The starting design is an antibody Fv modeled against a TetR family transcriptional regulator from Actinomycetes.

Target: MARGSRERIITGAVGMLARGGTKHTSVRKLAEQAGTPLGSTYYYFPDGMAQLVNEAVEHAGGQVTSALECALAAGPLRGLSGLIGWWRRILVASEFEEGCPVLSIAVTESRNGPTQQAVESASRVFRQWSEALVDSLVLHGVERDRAEEVATLTVCSIEGSVGVCRAEGSTRALDHVESMLVRAIADALPEEERP

Starting design: VH: EVQLQQSGTVLARPGTSVKMSCKASGYTGTARSRHWVKQRPGQGLEWIGSIALKNGATNYKQKFKGKAKLTAVTSASTAYMEVNSLTNEDSAVYYCTRSIDFNILAYWGQGTLVTVSA VL: DIQMTQTTSSLSASLGDRVTIGCRASQDIGVILNWYQQKPDGAVRLLIYYPKVLRSGVPSRFSGSGSGTHFSLTISNLEQEDIGTYFCHQDLDDPQTFGSGTKLEIK

Predicted complex (target, then binder):
């Protein structure tokens, strides 16, 4: 069975999580959507839905991490613009049916339940996003403790606003959060780095 | 305070070259690019190109490739622009700027007036 | 290349007026838009970046708005020192480009 089939199943699982979690789907449904026999699907994912969900979180998280790091090469404000732009595109293209698949796991699943590994992966992904922002801010002269506060605010407020945008059917909340985050980042920068 | 000081007015003949300078003071970093902007009399602003002081990497608007040459002396925080084969179309004020973050042109020099006349 | 269009080349207004200067991008530039003021003596300064955020030291009577392709700069309660030419600027893509400028004069 080709790598393309495995990737199609993971991509389907990411979409499932982005639309609100695991409740109304199954390994069988994801295999059918990917055009993959169920037997072969369990060969690739012997631990079933728990494995699929974990790999979907890691896959989705990694894509955002890569895009964020690329944008941060131009500085922390460019990184913010890239991260906001990433979620704006997903919200608009999905007609506000999709949100963040990583947050979906973080809010719906127990750290002590059958999807514990996926929750741990979500935690690692959030740390990766925060650390990328911290590293950029520190490189531009922000003290680490302050950079950690700004990065935490950035990740948390964007993630919260994506959820609100999904519920409202508009980008209003994300736009407001963006405005405030631009000011927060600019205020944290030393004078010679501040626009 | 960050300041950019540009070299003085140049009166030049057609067919010659001019090299102008832009020195930054008020900070010690080399992480930012220097940009050059042209303004002909009564006209708007036109971006020429940029040079990264860190590694000397340049990027030019197509019409200025081969016409303008950007260089820098990183230890002196000084960028240079040479404009060759001067014609009347090169008569302009040339601004030097220092970017931050995006490529926001946050700091501007006072401009260098170049007048090309026979 | 991304073209920046300012259709109004000059404005004449009275002290205390509210004026609005428009800027349009030829393609979606998101929020990668800046505004500059050129004083009559030629001095240029950054006013606004991330189209809504005022640079430190810029009076609060200046404001900016927009995203994507449509942007505006508004000056409320116009003062004599606001005389000059205002340029929008995109830095999303090289070559970076400016609008043609809007010259503001006080009656």

Numbering runs sequentially along each chain rather than by an antibody scheme. In CDR-H3, heavy-chain Asp101 and Phe102 sit against the target helix bearing Leu77 and Arg78. Heavy-chain Arg32 and Arg98 form salt bridges with target Glu193, while heavy-chain Ile100 and light-chain Tyr49 rest on the target's terminal Pro195. Light-chain Tyr50 lies across target Ser81, Glu178 and Val182.

All structures and binding effects here are computed, and none has been tested by experiment. Each round modifies the parent, the best design so far.

## Round 1: Heavy-chain 107

What does heavy-chain Y107E do in CDR-H3?

Result: Predicted affinity decreases sharply. The tyrosine only grazes target Glu191, Glu192 and Arg194, and the variant has no reliable pose. Repulsion from the target's glutamates is plausible, but losing the ring may matter too.

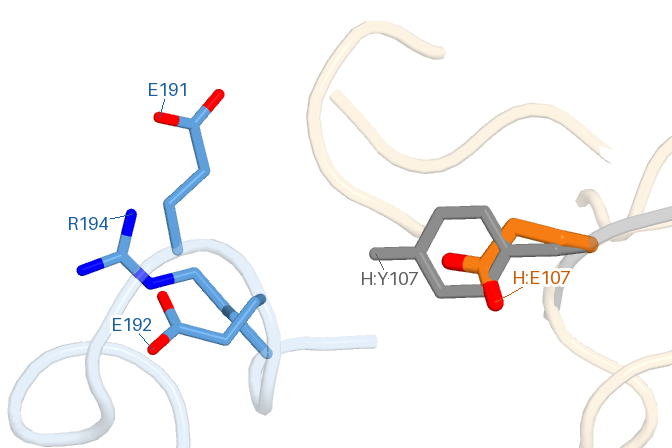
Heavy-chain Y107E is laid onto the parent's pose near target Glu191, Glu192 and Arg194, with the old side chain gray, the new orange and the target blue. Here and below, any dashes link polar atoms that lie close in one sampled model; only those that persist from model to model count as bonds in the text.

## Round 2: Heavy-chain 104

Does heavy-chain I104L, a change of branching in CDR-H3, matter?

Result: The variant ranks higher and becomes the parent. Leucine rests on target Pro195, which isoleucine hardly reaches. Heavy-chain Ile100 also gains contact with target Glu193, and heavy-chain Phe102 and light-chain Ile32 with target Arg78, suggesting a better seated loop.

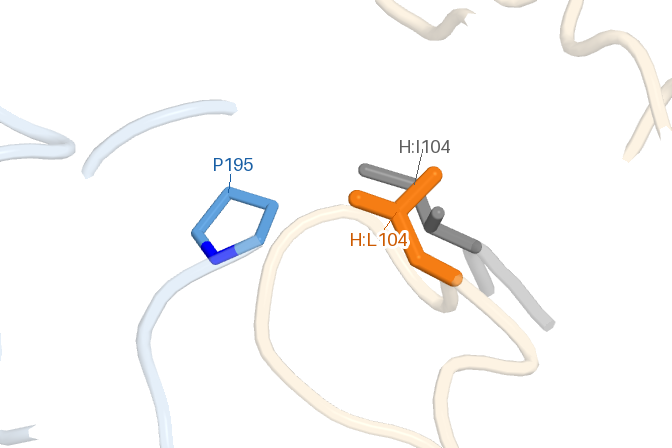
Heavy-chain I104L is shown with target Pro195.

## Round 3: Light-chain 49

How does the framework substitution light-chain Y49R fare?

Result: The design is much less likely to bind, by the model. The tyrosine lies against target Pro195, whereas arginine yields no dependable pose. A flexible, charged side chain probably replaces that ring-on-ring contact poorly.

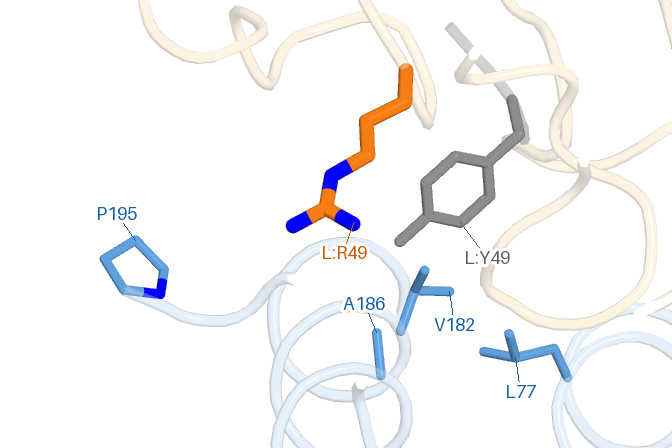
Light-chain Y49R is shown with target Leu77, Val182, Ala186 and Pro195.

## Round 4: Heavy-chain 30

What follows from heavy-chain T30Y in CDR-H1?

Result: Predicted affinity is essentially unchanged, so the parent stays. Threonine makes no lasting contact, while tyrosine reaches target Leu139. Heavy-chain Arg98, however, loses its hydrogen bond to the target's Glu192 backbone, which may cancel the gain.

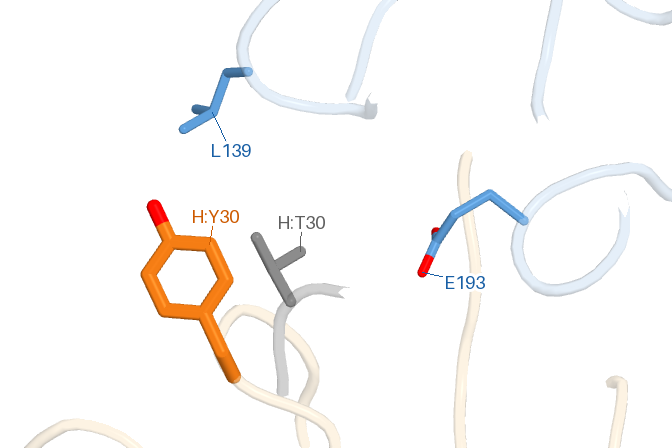
Heavy-chain T30Y is shown with target Leu139 and Glu193.

## Round 5: Position 31 in both chains

What happens with heavy-chain A31K + light-chain V31K, one in each CDR1?

Result: The pair is expected to hurt badly. The alanine has no consistent contact, and the valine only brushes target Ser81 and Glu178. With both lysines the pose is uncertain, so contacts cannot explain the drop.

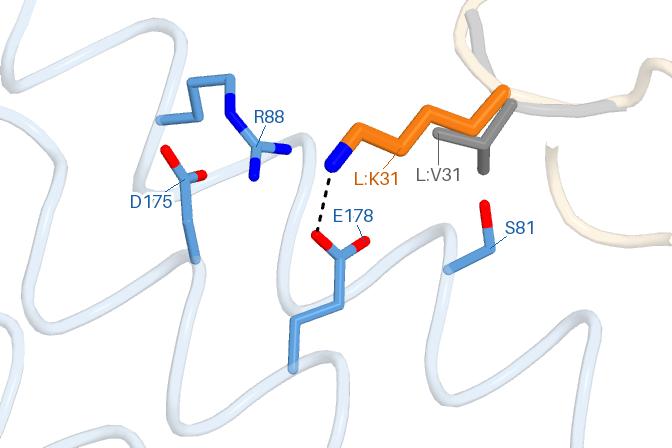
Light-chain V31K is shown with target Ser81, Arg88, Asp175 and Glu178.

## Round 6: Light-chain 31 and 32

How does light-chain V31K + I32Y perform in CDR-L1?

Result: This is expected to be a stronger binder, and both substitutions carry forward. The lysine forms a salt bridge with target Glu178, though it sits near the like-charged target Arg88. The tyrosine keeps isoleucine's contact with target Arg78, and both touches and hydrogen-bonds to target Ser81. Heavy-chain Arg32 and Asp101 gain bonds to the target backbone, while light-chain Val53 leaves target Val182. Neither substitution can take sole credit.

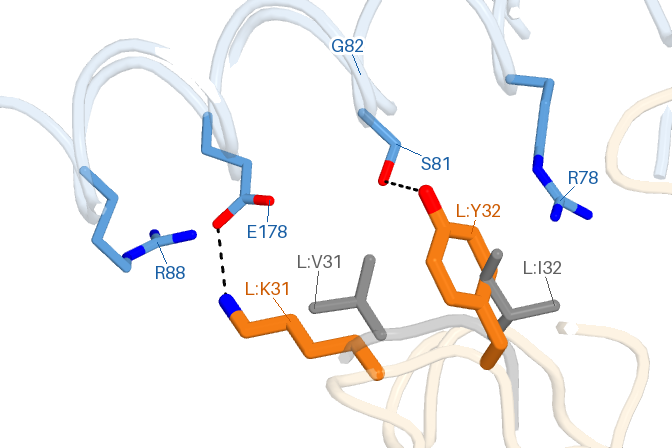
Light-chain V31K + I32Y is shown with target Arg78, Ser81, Gly82, Arg88 and Glu178.

## Round 7: Heavy-chain 101, light-chain 31

What comes of heavy-chain D101F + light-chain K31R?

Result: The variant ranks lower. In CDR-H3, the aspartate hydrogen-bonds to the backbone of target Leu77 and Arg78, near a helix start where exposed amides suit a carboxylate. Phenylalanine cannot accept those bonds and instead lies against target Pro76, His140 and Leu189. The arginine keeps the bridge to target Glu178 and adds one to Asp175, so the lost aspartate is the likelier cause.

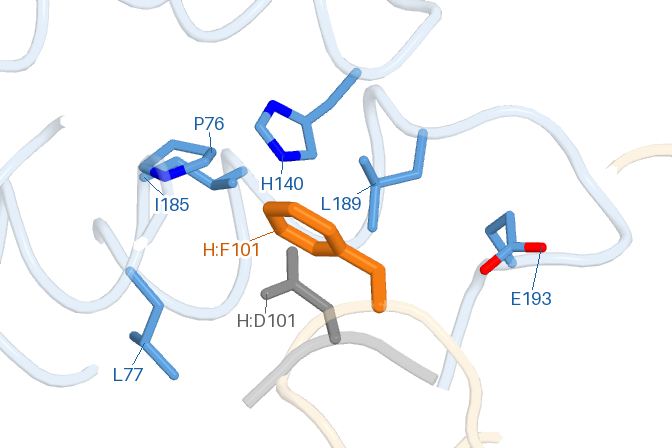
Heavy-chain D101F is shown with the old binder laid onto the new pose, near target Pro76, Leu77, His140, Leu189 and Glu193.

## Round 8: Heavy-chain 102, light-chain 92

Where does heavy-chain F102R + light-chain L92M, spanning both CDR3 loops, rank?

Result: It ranks far lower. The phenylalanine packs against target Leu77 and Arg78, while arginine makes only a backbone bond with target Ala74. The methionine loses leucine's backbone bond to target Arg78. Either loss could weaken the hold on this helix.

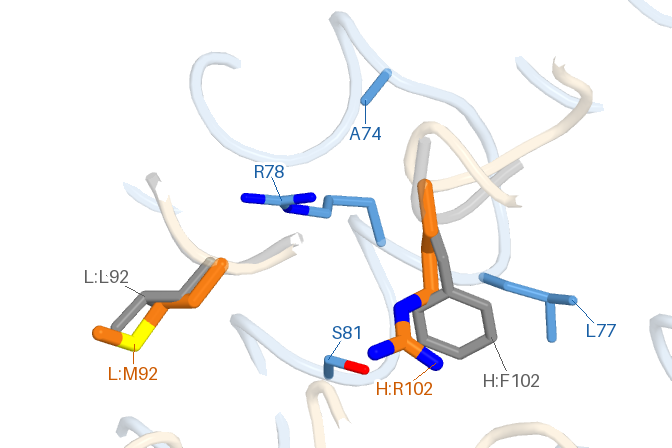
Heavy-chain F102R + light-chain L92M is shown with target Ala74, Leu77, Arg78 and Ser81.

## Round 9: Heavy-chain 107

What is the effect of heavy-chain Y107I?

Result: Predicted affinity decreases steeply, and no trustworthy pose emerges. In this parent, the tyrosine rests on target Glu192 and hydrogen-bonds to the backbone of Glu191 and Glu192. Since uncharged isoleucine fares badly just as glutamate does, tyrosine's ring and hydroxyl probably matter in themselves.

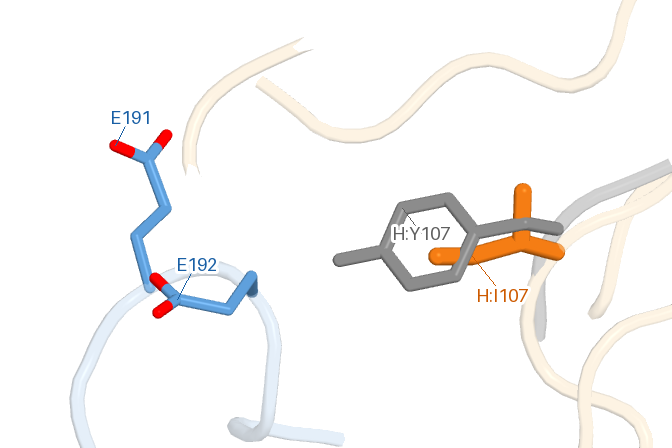
Heavy-chain Y107I is laid onto the parent's pose near target Glu191 and Glu192.

## Round 10: Heavy-chain 100 and 102

How does CDR-H3 respond to heavy-chain I100Y + F102E?

Result: A much weaker binder is expected. The isoleucine contacts target Glu193 and Pro195, and the phenylalanine covers target Leu77 and Arg78. The variant's placement is uncertain, so crowding by tyrosine and a charge beside target Leu77 are only possible explanations.

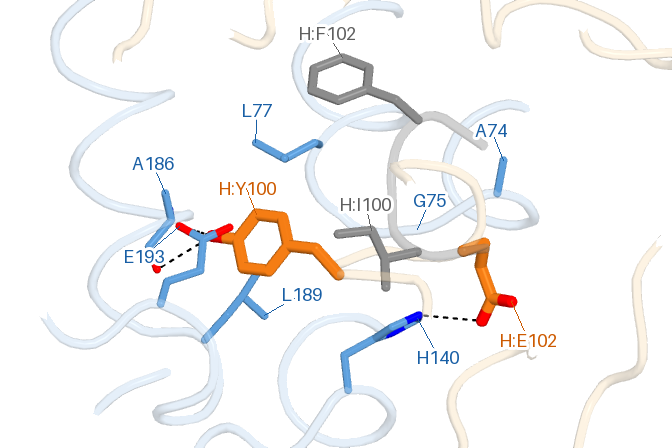
Heavy-chain I100Y + F102E is shown with target Ala74, Gly75, Leu77, His140, Leu189 and Glu193.

## Round 11: Heavy-chain 101, light-chain 31

What about heavy-chain D101I + light-chain K31Y?

Result: By the model, binding becomes far less likely. Like phenylalanine in round 7, isoleucine trades aspartate's bonds to the target helix for contact with target Pro76, His140 and Leu189. The tyrosine hydrogen-bonds to target Arg88 but gives up the salt bridge to target Glu178, which may explain the larger drop.

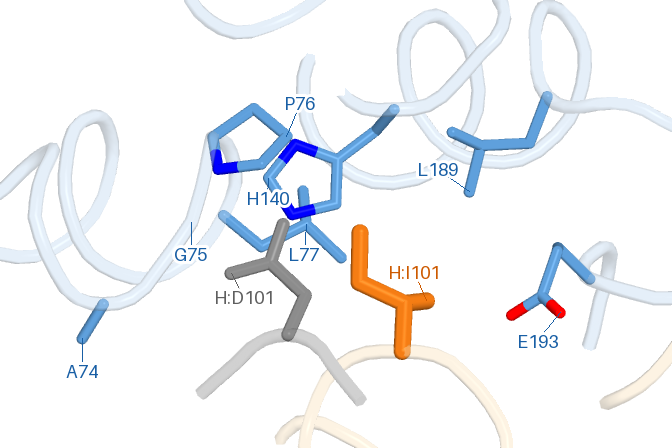
Heavy-chain D101I is shown with target Ala74, Gly75, Pro76, Leu77, His140, Leu189 and Glu193.

## Round 12: Heavy-chain 31

What does heavy-chain A31K do alone?

Result: It ranks about level and is not kept. Alanine skims target His140, while lysine lies against His140 and Glu193 without forming a salt bridge. Both lysines from round 5 are tolerated here, so that drop apparently depends on the surrounding sequence.

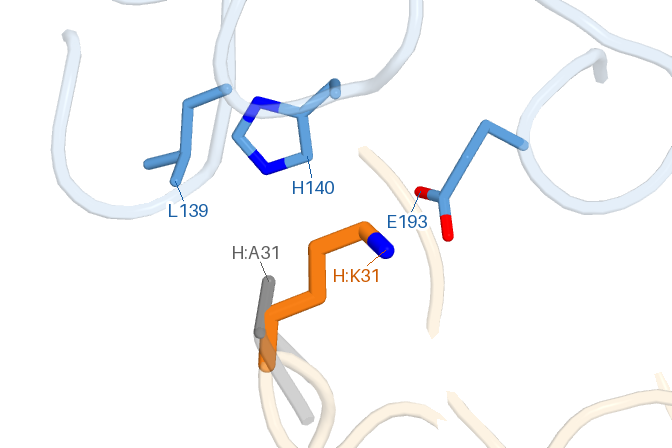
Heavy-chain A31K is shown with target Leu139, His140 and Glu193.

## Round 13: Heavy-chain 102, light-chain 30

How does heavy-chain F102W + light-chain G30E compare?

Result: Predicted affinity increases, making this the parent. Tryptophan extends phenylalanine's contact with target Leu77 and Arg78 to Ser81 and Val182, and hydrogen-bonds to Ser81 and the backbone of Ala74 and Leu77. In CDR-L1, glutamate forms a salt bridge with target Arg89 where glycine has no stable contact. Together these seem to outweigh losses that include heavy-chain Leu104's contact with target Pro195, though their separate shares are unknown.

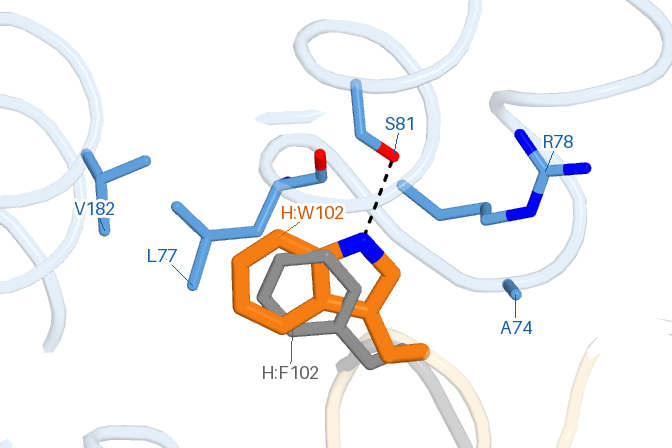
Heavy-chain F102W is shown with target Ala74, Leu77, Arg78, Ser81 and Val182.

## Round 14: Light-chain 56

Does light-chain S56R in CDR-L2 change the ranking?

Result: It is expected to be roughly neutral, and the parent stays. Serine scarcely meets target Pro195. Arginine forms a salt bridge with target Glu191, rests on Arg194 and bonds to the backbone of all three. These contacts do not explain the flat outcome, although ordering a flexible terminus may carry a cost.

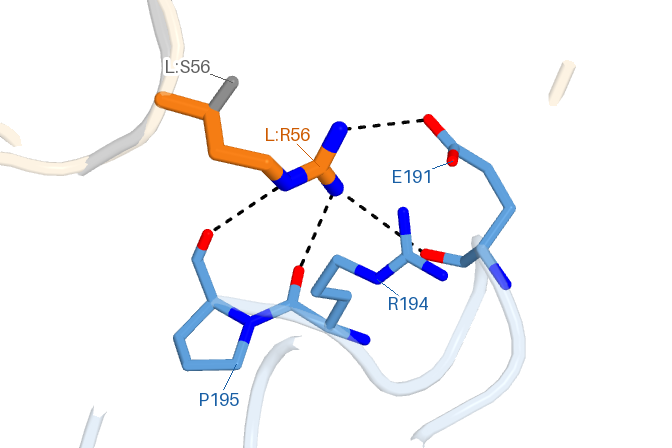
Light-chain S56R is shown with target Glu191, Arg194 and Pro195.

## Round 15: Heavy-chain 100 and 102

What results from heavy-chain I100V + W102G?

Result: The change is expected to hurt severely. Valine preserves isoleucine's contacts with target Glu193 and Pro195. Glycine keeps only the backbone bond to target Ala74, uncovering Leu77, Arg78, Ser81 and Val182, so the missing ring is the likelier cause.

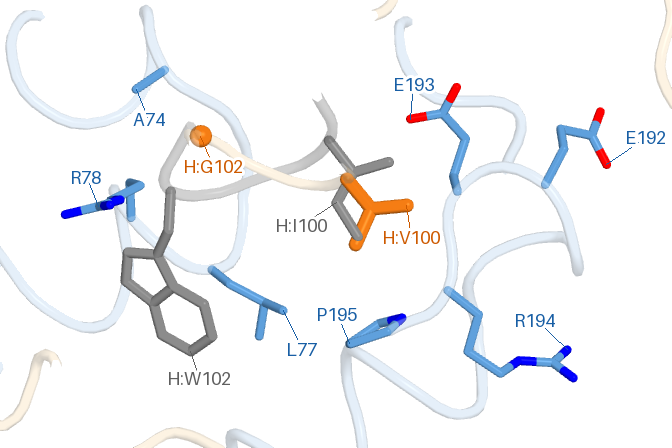
Heavy-chain I100V + W102G is shown with target Ala74, Leu77, Arg78, Glu192, Glu193, Arg194 and Pro195.

## What the predictions favor

The best design comes from round 13 and carries heavy-chain F102W + I104L and light-chain G30E + V31K + I32Y. It ranks far above the start, with a confidently predicted interface.

Final design: VH: EVQLQQSGTVLARPGTSVKMSCKASGYTGTARSRHWVKQRPGQGLEWIGSIALKNGATNYKQKFKGKAKLTAVTSASTAYMEVNSLTNEDSAVYYCTRSIDWNLLAYWGQGTLVTVSA VL: DIQMTQTTSSLSASLGDRVTIGCRASQDIEKYLNWYQQKPDGAVRLLIYYPKVLRSGVPSRFSGSGSGTHFSLTISNLEQEDIGTYFCHQDLDDPQTFGSGTKLEIK

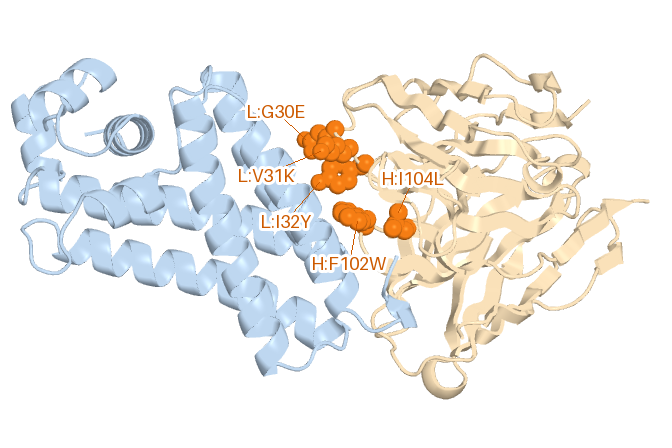
The whole final complex shows the target in pale blue, the binder in pale orange and the side chains that differ from the start as orange spheres.

Around target Leu77, Arg78, Ser81 and Val182, the predictions favor aromatics that also hydrogen-bond: heavy-chain Trp102 and light-chain Tyr32 and Tyr50. They favor heavy-chain Asp101 against the helix backbone, with light-chain Glu30 and Lys31 complementing target Arg89 and Glu178.

At the target's C-terminus, the preferred arrangement has heavy-chain Arg32 and Arg98 pairing with Glu193, heavy-chain Tyr107 on Glu192, and light-chain Tyr49 and heavy-chain Ile100 on Pro195. Leucine is favored over isoleucine at heavy-chain 104.

The predictions argue against replacing heavy-chain Tyr107 or light-chain Tyr49. They also disfavor designs with a hydrophobic residue at heavy-chain 101, or a charge or glycine at heavy-chain 102, although these appear only alongside other substitutions. Extra contacts at the rim, from heavy-chain 30 or 31 or light-chain 56, bring no clear predicted gain.